# Shaping an antibody against RRP46

The starting design is an antibody Fv modelled against a helix and neighbouring strand of exosome complex component RRP46.

Target sequence: MALMDAGLPLHFLFCGVTCALNPDGHLTLDPNTKQQKESRAVLTFAIESTENKVLTVFSRGTYSTTELQQSIAVAQIAAQKIFTFYRDSVRRRYSKS

Starting design: VH: QVQLVQSGAEVKKPGSSVKVSCKASGGSYKILAISWVRQAPGQGLEWMGWIFFNLDLENYAQKFQGRVIITADESSNTAYMELNSLKSEDTAVYYCAKLKLLYEFGPGFHPYLLMDIWGQGTMVTVSS VL: DIVLTQTPLSLPVSLGDQASISCRSSQSLLTSNGNNLLHWYLQKPGQSPKLLIYKVSDRYSGVPDRFSGSGSGTDFTLKISRVEAEDLGVYFCSQSLSYQPFTFGAGTKLELK

Co-folded model of the target and the binder:
Amino acid sequence: MALMDAGLPLHFLFCGVTCALNPDGHLTLDPNTKQQKESRAVLTFAIESTENKVLTVFSRGTYSTTELQQSIAVAQIAAQKIFTFYRDSVRRRYSKS
Amino acid sequence: QVQLVQSGAEVKKPGSSVKVSCKASGGSYKILAISWVRQAPGQGLEWMGWIFFNLDLENYAQKFQGRVIITADESSNTAYMELNSLKSEDTAVYYCAKLKLLYEFGPGFHPYLLMDIWGQGTMVTVSS
Amino acid sequence: DIVLTQTPLSLPVSLGDQASISCRSSQSLLTSNGNNLLHWYLQKPGQSPKLLIYKVSDRYSGVPDRFSGSGSGTDFTLKISRVEAEDLGVYFCSQSLSYQPFTFGAGTKLELK
């Protein structure tokens, strides 16, 4: 996963999340090069932090509508965890008295 | 129908650790994710964290960060919650709950998690 | 954290009464798709919590139609049209708009007068 700051203020961020689907349809987050090579499909989502929207999708391979829906949902959860962690770290630093 | 069966009650001394298990059974499908919630005697519900099986994706409530470790064993369909450095205020019933991931199409839709099936609870008593 | 405030904390009733429980959220639970991510649980005495209603008004499997939910944004209500003995226990509202952390109201105890 990659986190990108779209500029100031820090509450607008976006994140790249990559998923791989193995031939059995099992999902992997942040696949390494070997996992991607062995996969039936690789999907990368750009997700923004304010409404957790998918801005764009890059994919290769084959996947069903259900597999796409699951991949998007998992990617959005992973992205939100990263955004929440980052915001909490910044908030703690700037809320000191 | 899926059932969540938790390990038995435990009595612990302050400063020790407890590890509660939660085994999913009674269905033909694998559990996607498990959440842990506790309830002190006479009190409300307090979320502790969740884990997604197979995705190396877990999350903890801020209050428990650094003291709780949630793990999962996909092969046995079992999740574990370990709470370290126990204090008397950690006396509670600890529940696991199955997380259902809901995703509906629509502009700006975000997935959400719903705790639909709960285990029977595990009483953990911390006393000297 | 999203704070959920339930009122009342205790609700004494007679069987057959209508009961109404309020849940107020410190921030809107409405998503851009028009869903409010507010849920209700019932914990009967000596039991684990059970899902009753999700997304404000959708009854979970096996839940009688005497249970209904309403509300939007920050203000939500659970109603029981005719209270039965099996309905006694503690009702919790919960939100999953910010799934870290999930938060619960303090609970409303539905009990006999």

Numbering is sequential along each chain. Antibody residues are marked VH or VL, and unmarked residues belong to the target.

VH Trp50, VH Phe52, VH Leu113 and VL Tyr99 gather around Ile77 on the target helix. The third VH binding loop covers Gln69, Ala73 and Gln76, while VH Leu55 and VH Leu57 bridge helix and strand. All structures and outcomes here are computed, with no experimental support.

## 1. What does VH Leu101Gln/Leu113Ile do?

It underperforms the starting design in silico. The leucines touch Ala73 and Ile77 respectively, whereas the candidate cannot be placed reliably. Added polarity or altered branching may disturb this hydrophobic fit.

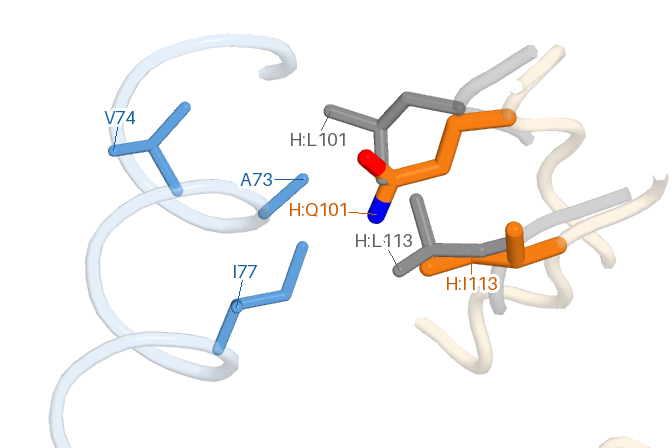
VH Leu101Gln/Leu113Ile is overlaid on the earlier pose near Ala73, Val74 and Ile77, with old side chains gray, new ones orange and target residues blue. Dashes in these pictures mark polar contacts in a single prediction; the text goes by what most predictions agree on, which may be fewer bonds.

## 2. How does VH Leu57Ser/Tyr103Phe fare?

It is predicted to impair binding severely. VH Leu57 ordinarily meets Leu29 and Ala78, and VH Tyr103 meets Gln69, Gln70 and Ala73. No dependable pose emerges, so lost hydrophobic bulk and the missing hydroxyl are both possible causes.

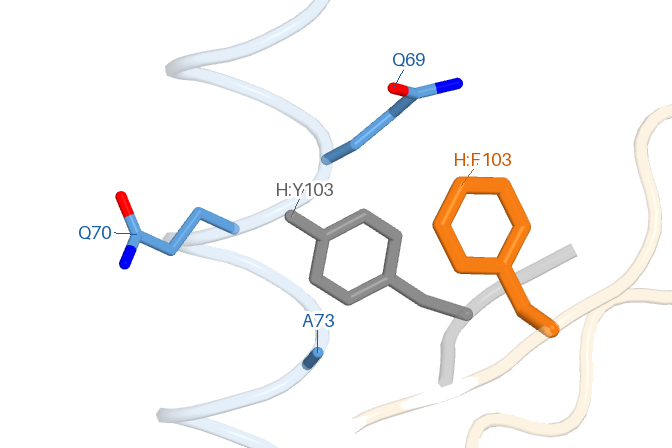
VH Tyr103Phe is overlaid on the earlier pose beside Gln69, Gln70 and Ala73.

## 3. What about VH Leu113Gly/VL Tyr99Arg?

This candidate greatly underperforms in silico, and its placement is uncertain. Both original residues touch Ile77, which glycine and a charged arginine probably cover poorly.

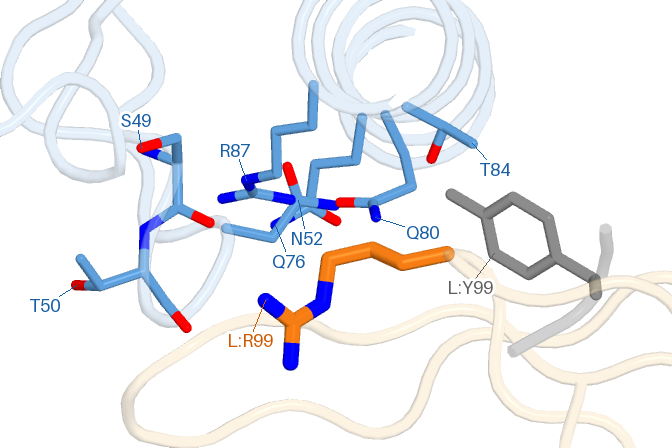
VL Tyr99Arg is overlaid on the earlier pose near Asn52, Gln76 and Gln80.

## 4. What follows from VH Phe52Leu/Tyr103Arg?

The pair is predicted to diminish binding. It removes one aromatic ring from Ile77 and another from around Ala73. Those broad surfaces may matter, but the new pose is too uncertain to tell.

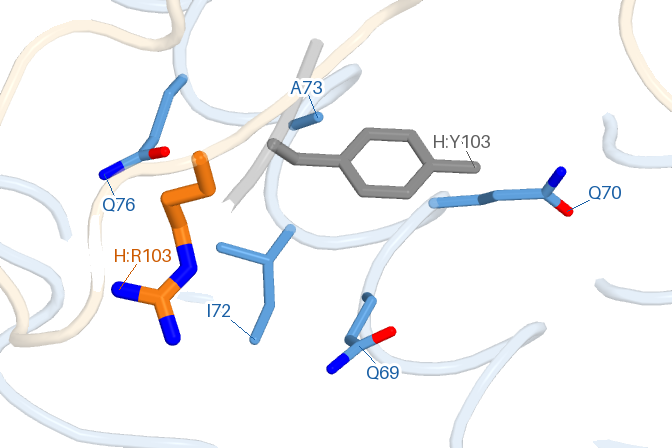
VH Tyr103Arg is shown with Gln69, Ala73 and Gln76.

## 5. How does VH Ile31Leu/Phe105Gln compare?

It outperforms the start in silico and becomes the best design so far. VH Leu31 reaches Val74, where isoleucine had no steady contact, while VH Gln105 gives up the ring's contacts with Thr65 and Gln69. Hydrogen bonds appear from VH Lys30 to the Asp24 backbone and from VH Tyr103 to Gln69. These gains plausibly outweigh the loss.

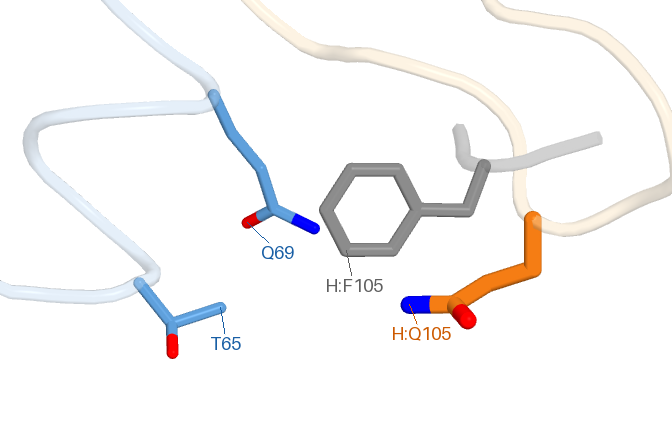
VH Phe105Gln is shown with Thr65 and Gln69.

## 6. What happens with VH Leu55Tyr/Leu57Phe?

These replacements are predicted to diminish binding sharply. VH Tyr55 hydrogen-bonds to Gln70 but loses Thr28 and Leu29, and VH Phe57 adds Ile77 and Lys81. The bond between VH Tyr103 and Gln69 disappears. The rings may be too bulky where strand meets helix.

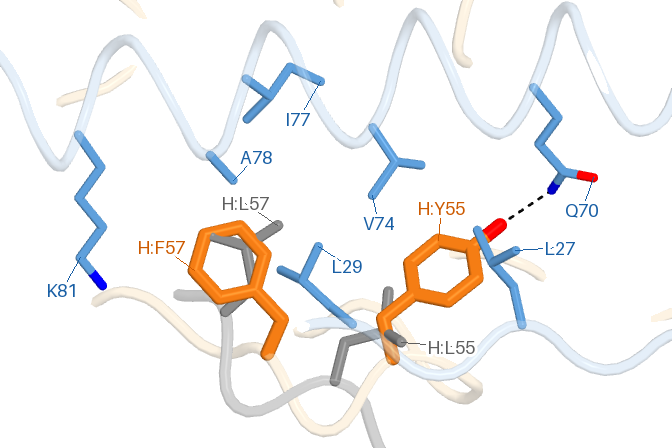
VH Leu55Tyr/Leu57Phe is shown with Leu29, Gln70, Ile77 and Lys81.

## 7. What does VH Leu113Met/VL Pro101Thr do?

It is predicted to improve binding, and both replacements are kept. Methionine preserves the Ile77 contact, while VL position 101 has no steady partner before or after. Elsewhere, the VH Tyr29 backbone bonds to His26 and VL Gln100 to the Ile77 backbone, although VH Leu55 leaves Leu27 and VL Tyr99 leaves Ile77. The benefit may come indirectly, through resettled loops.

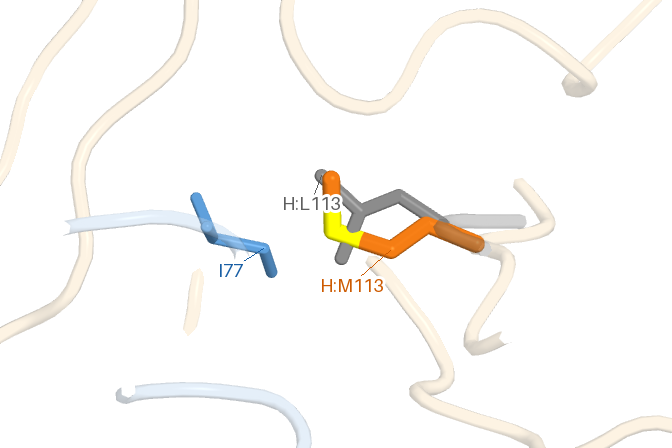
VH Leu113Met is shown beside Ile77.

## 8. How does VH Asn54Ser/Leu57Phe fare?

It underperforms the best design so far in silico. Serine grazes Leu27, where asparagine had no steady contact, and VH Phe57 again adds Ile77 and Lys81. However, VH Leu31 loses Val74, VH Phe52 loses Ile77 and the His26 bond goes, suggesting that the larger ring displaces its neighbours.

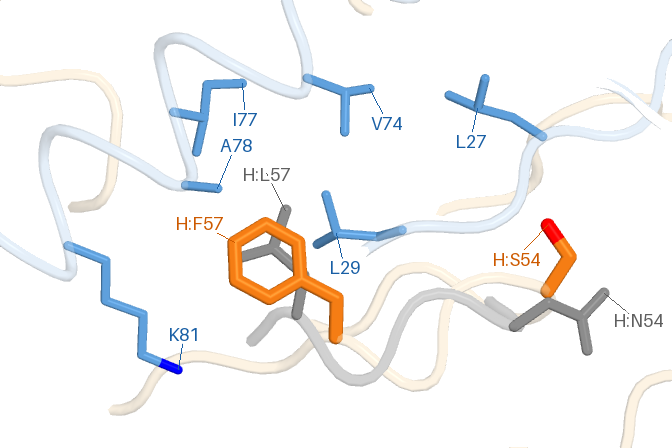
VH Asn54Ser/Leu57Phe is shown with Leu27, Leu29, Ile77 and Lys81.

## 9. What comes of VH Phe109Tyr/VL Gln100Leu?

The pair is predicted to boost binding and is carried forward. VH position 109 exchanges packing against Ile72 for a faint touch on Gln76. VL Leu100 loses glutamine's hydrogen bond but stays against Gln80 and Lys81, and VL Tyr99 gains Gln76. Leucine may suit the carbon stems of those polar side chains, though neither replacement is tested alone.

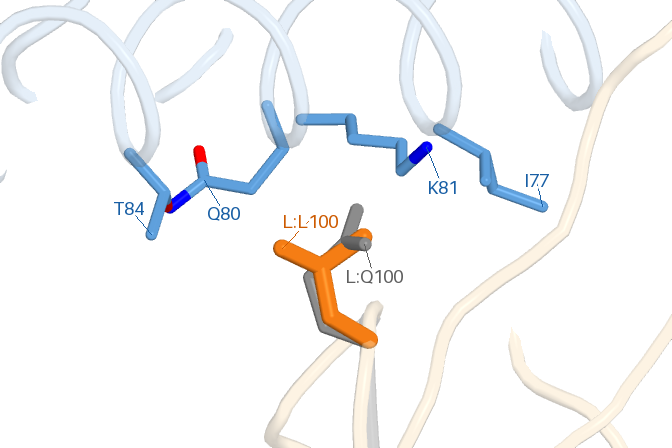
VL Gln100Leu is shown with Ile77, Gln80 and Lys81.

## 10. What about VH Glu104Asp/VL Leu37Tyr?

Predicted binding is essentially unchanged, and the pair is not kept. Neither position steadily engages the target before or after, and VL Tyr99 loses its Gln76 contact at little apparent cost.

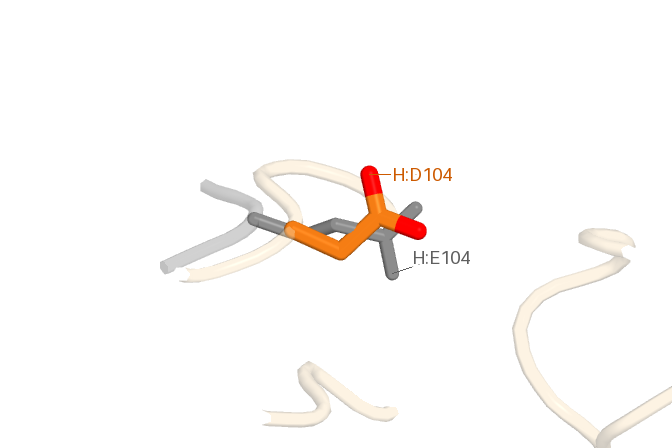
VH Glu104Asp is shown with no target residue close enough to draw.

## 11. How does VH Gly108Phe/Tyr109Gly compare?

It roughly matches the best design so far in silico and is not adopted. The new phenylalanine reaches Val54 and Ile72, which glycine did not, while VH position 109 still skims Gln76. The contacts do not explain why the added packing brings no gain.

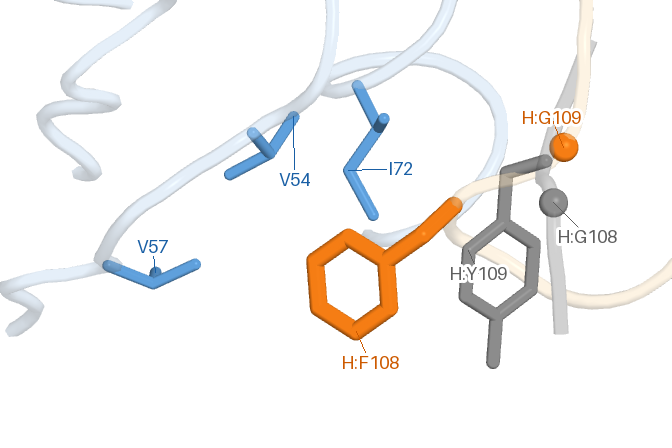
VH Gly108Phe/Tyr109Gly is shown with Val54, Val57 and Ile72.

## 12. What does VH Phe52Leu/VL Tyr99Thr do?

It is predicted to impair binding. VH Leu52 loses the ring's contact with Ile77. VL Thr99 only brushes Ile77 and Gln80, whereas tyrosine hydrogen-bonds to Asn52 and lies against Gln76 and Gln80. The smaller side chains probably lack reach.

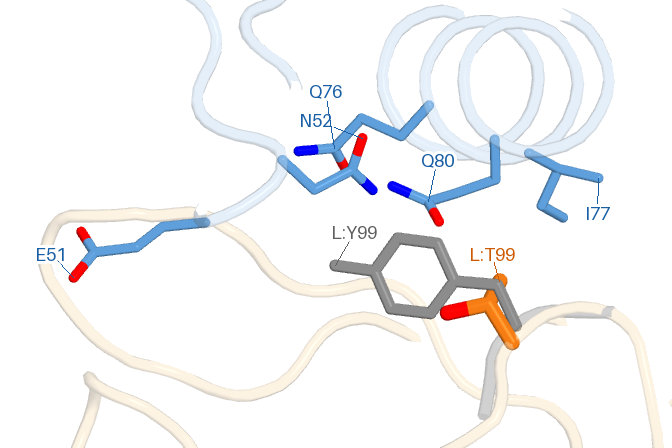
VL Tyr99Thr is shown with Asn52, Gln76, Ile77 and Gln80.

## 13. What happens with VH Met113Arg/VL Leu100Gly?

The candidate underperforms in silico by a wide margin. Arginine still touches Ile77 but brings charge to a hydrophobic spot, and glycine abandons Gln80 and Lys81. Either could be costly. Despite new contacts elsewhere, VH Leu55 loses Thr28 and Leu29, and the His26 bond breaks.

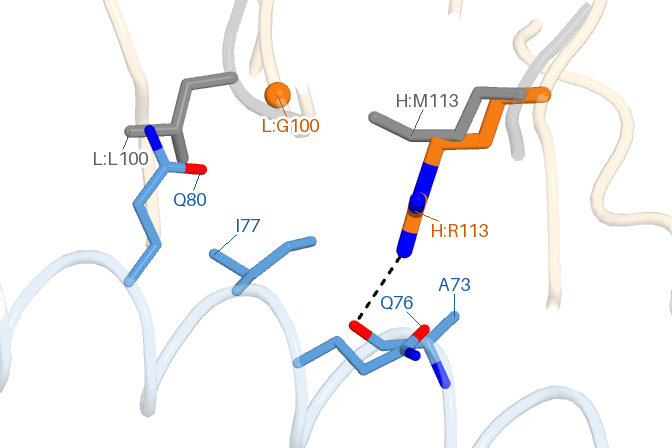
VH Met113Arg/VL Leu100Gly is shown near Ile77 and Gln80, with the old binder overlaid on the new pose.

## 14. How does VH Leu101Glu/VL Tyr99Glu fare?

It is predicted to diminish binding greatly. VH Glu101 stays against Ala73, whose methyl group cannot compensate a charge. VL Glu99 loses Asn52 and Gln76 and scarcely reaches Gln80. Buried charge and lost aromatic packing may both contribute.

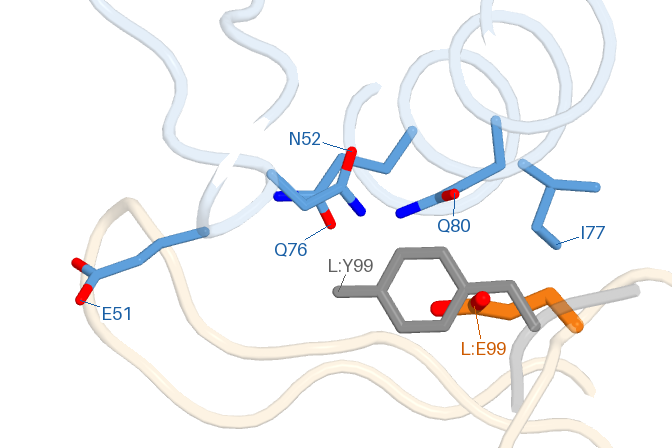
VL Tyr99Glu is shown with Asn52, Gln76 and Gln80.

## 15. What follows from VH Leu31Val/Tyr103Phe?

This candidate underperforms in silico. Valine, perhaps too short, loses leucine's contacts with Gln70 and Val74, while phenylalanine keeps Gln69 but loses Ala73. The hydrogen bonds to Asp24 and His26 also vanish.

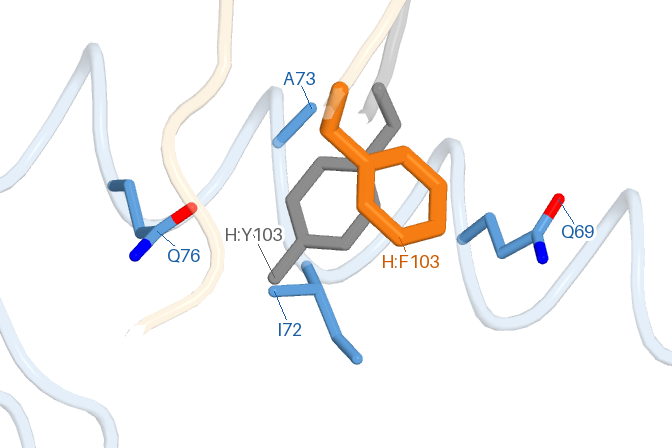
VH Tyr103Phe is shown with Gln69, Ile72, Ala73 and Gln76.

## 16. What about VH Leu31Glu/Gln105His?

The pair is predicted to impair binding. Glutamate leaves Gln70 and Val74 to bond with the Leu27 backbone, while histidine, like glutamine, only grazes Gln69. The new bond seemingly cannot offset the lost packing and a broken His26 bond.

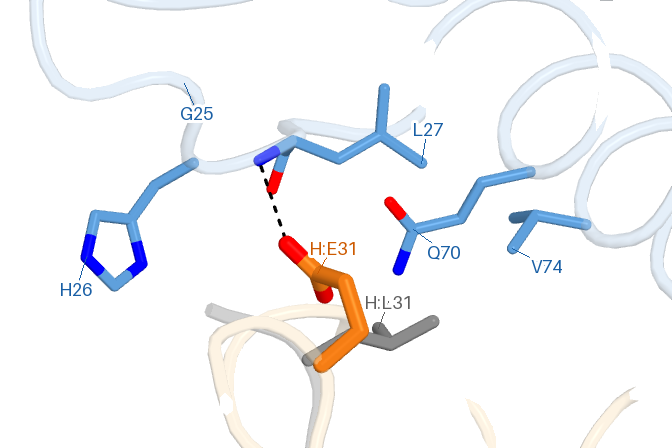
VH Leu31Glu is shown with His26, Leu27, Gln70 and Val74.

## 17. What does VH Tyr109Gly/His110Arg do?

It is predicted to improve binding and is kept. Glycine touches Gln76 as lightly as tyrosine did, and arginine brushes it where histidine had no steady contact. VH Tyr103 gains a hydrogen bond to Gln76 as VL Tyr99 leaves that residue. A rearranged loop may explain the gain.

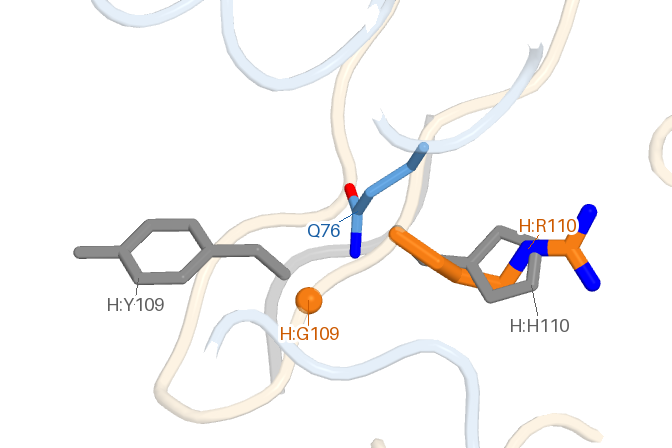
VH Tyr109Gly/His110Arg is shown beside Gln76.

## Which design comes out best?

Candidate 17 far outperforms the start in silico, with a confidently predicted interface. It carries VH Ile31Leu/Phe105Gln/Phe109Gly/His110Arg/Leu113Met and VL Gln100Leu/Pro101Thr.

Final design: VH: QVQLVQSGAEVKKPGSSVKVSCKASGGSYKLLAISWVRQAPGQGLEWMGWIFFNLDLENYAQKFQGRVIITADESSNTAYMELNSLKSEDTAVYYCAKLKLLYEQGPGGRPYMLMDIWGQGTMVTVSS VL: DIVLTQTPLSLPVSLGDQASISCRSSQSLLTSNGNNLLHWYLQKPGQSPKLLIYKVSDRYSGVPDRFSGSGSGTDFTLKISRVEAEDLGVYFCSQSLSYLTFTFGAGTKLELK

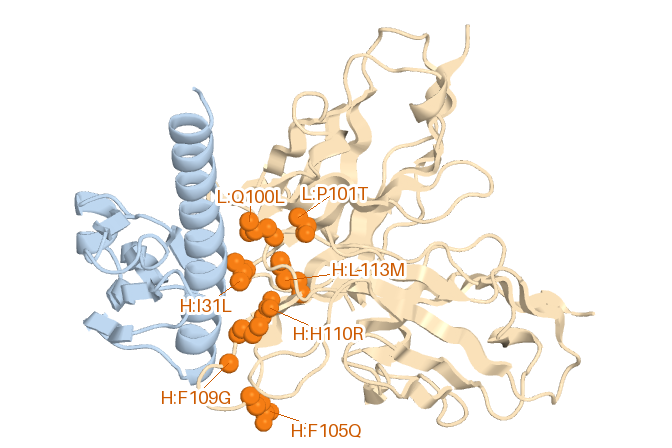
The final complex shows the target in pale blue and the binder in pale orange, with changed side chains as orange spheres.

## What does this target want from a binder?

Replacements come in pairs throughout, so preferences at single positions are inferences. The predictions favor hydrophobic cover along the helix: VH Trp50, VH Phe52 and VH Met113 around Ile77, VH Leu101 and VH Pro111 over Ala73, and VH Leu31 against Val74. They also favor leucines at VH 55 and 57, spanning helix and strand, and at VL 100, beside Gln80 and Lys81.

Around this core, they favor tyrosines at VH 103 and VL 99, along with hydrogen bonds to Asp24, His26 and Gln76. Rings at VH 105 and 109 appear dispensable.

The predictions disfavor charge at VH 31, 101 or 113, bulky rings at VH 55 and 57, and shortening the side chains that cover the helix. An extra contact or hydrogen bond is not expected to help if it costs the established packing around it.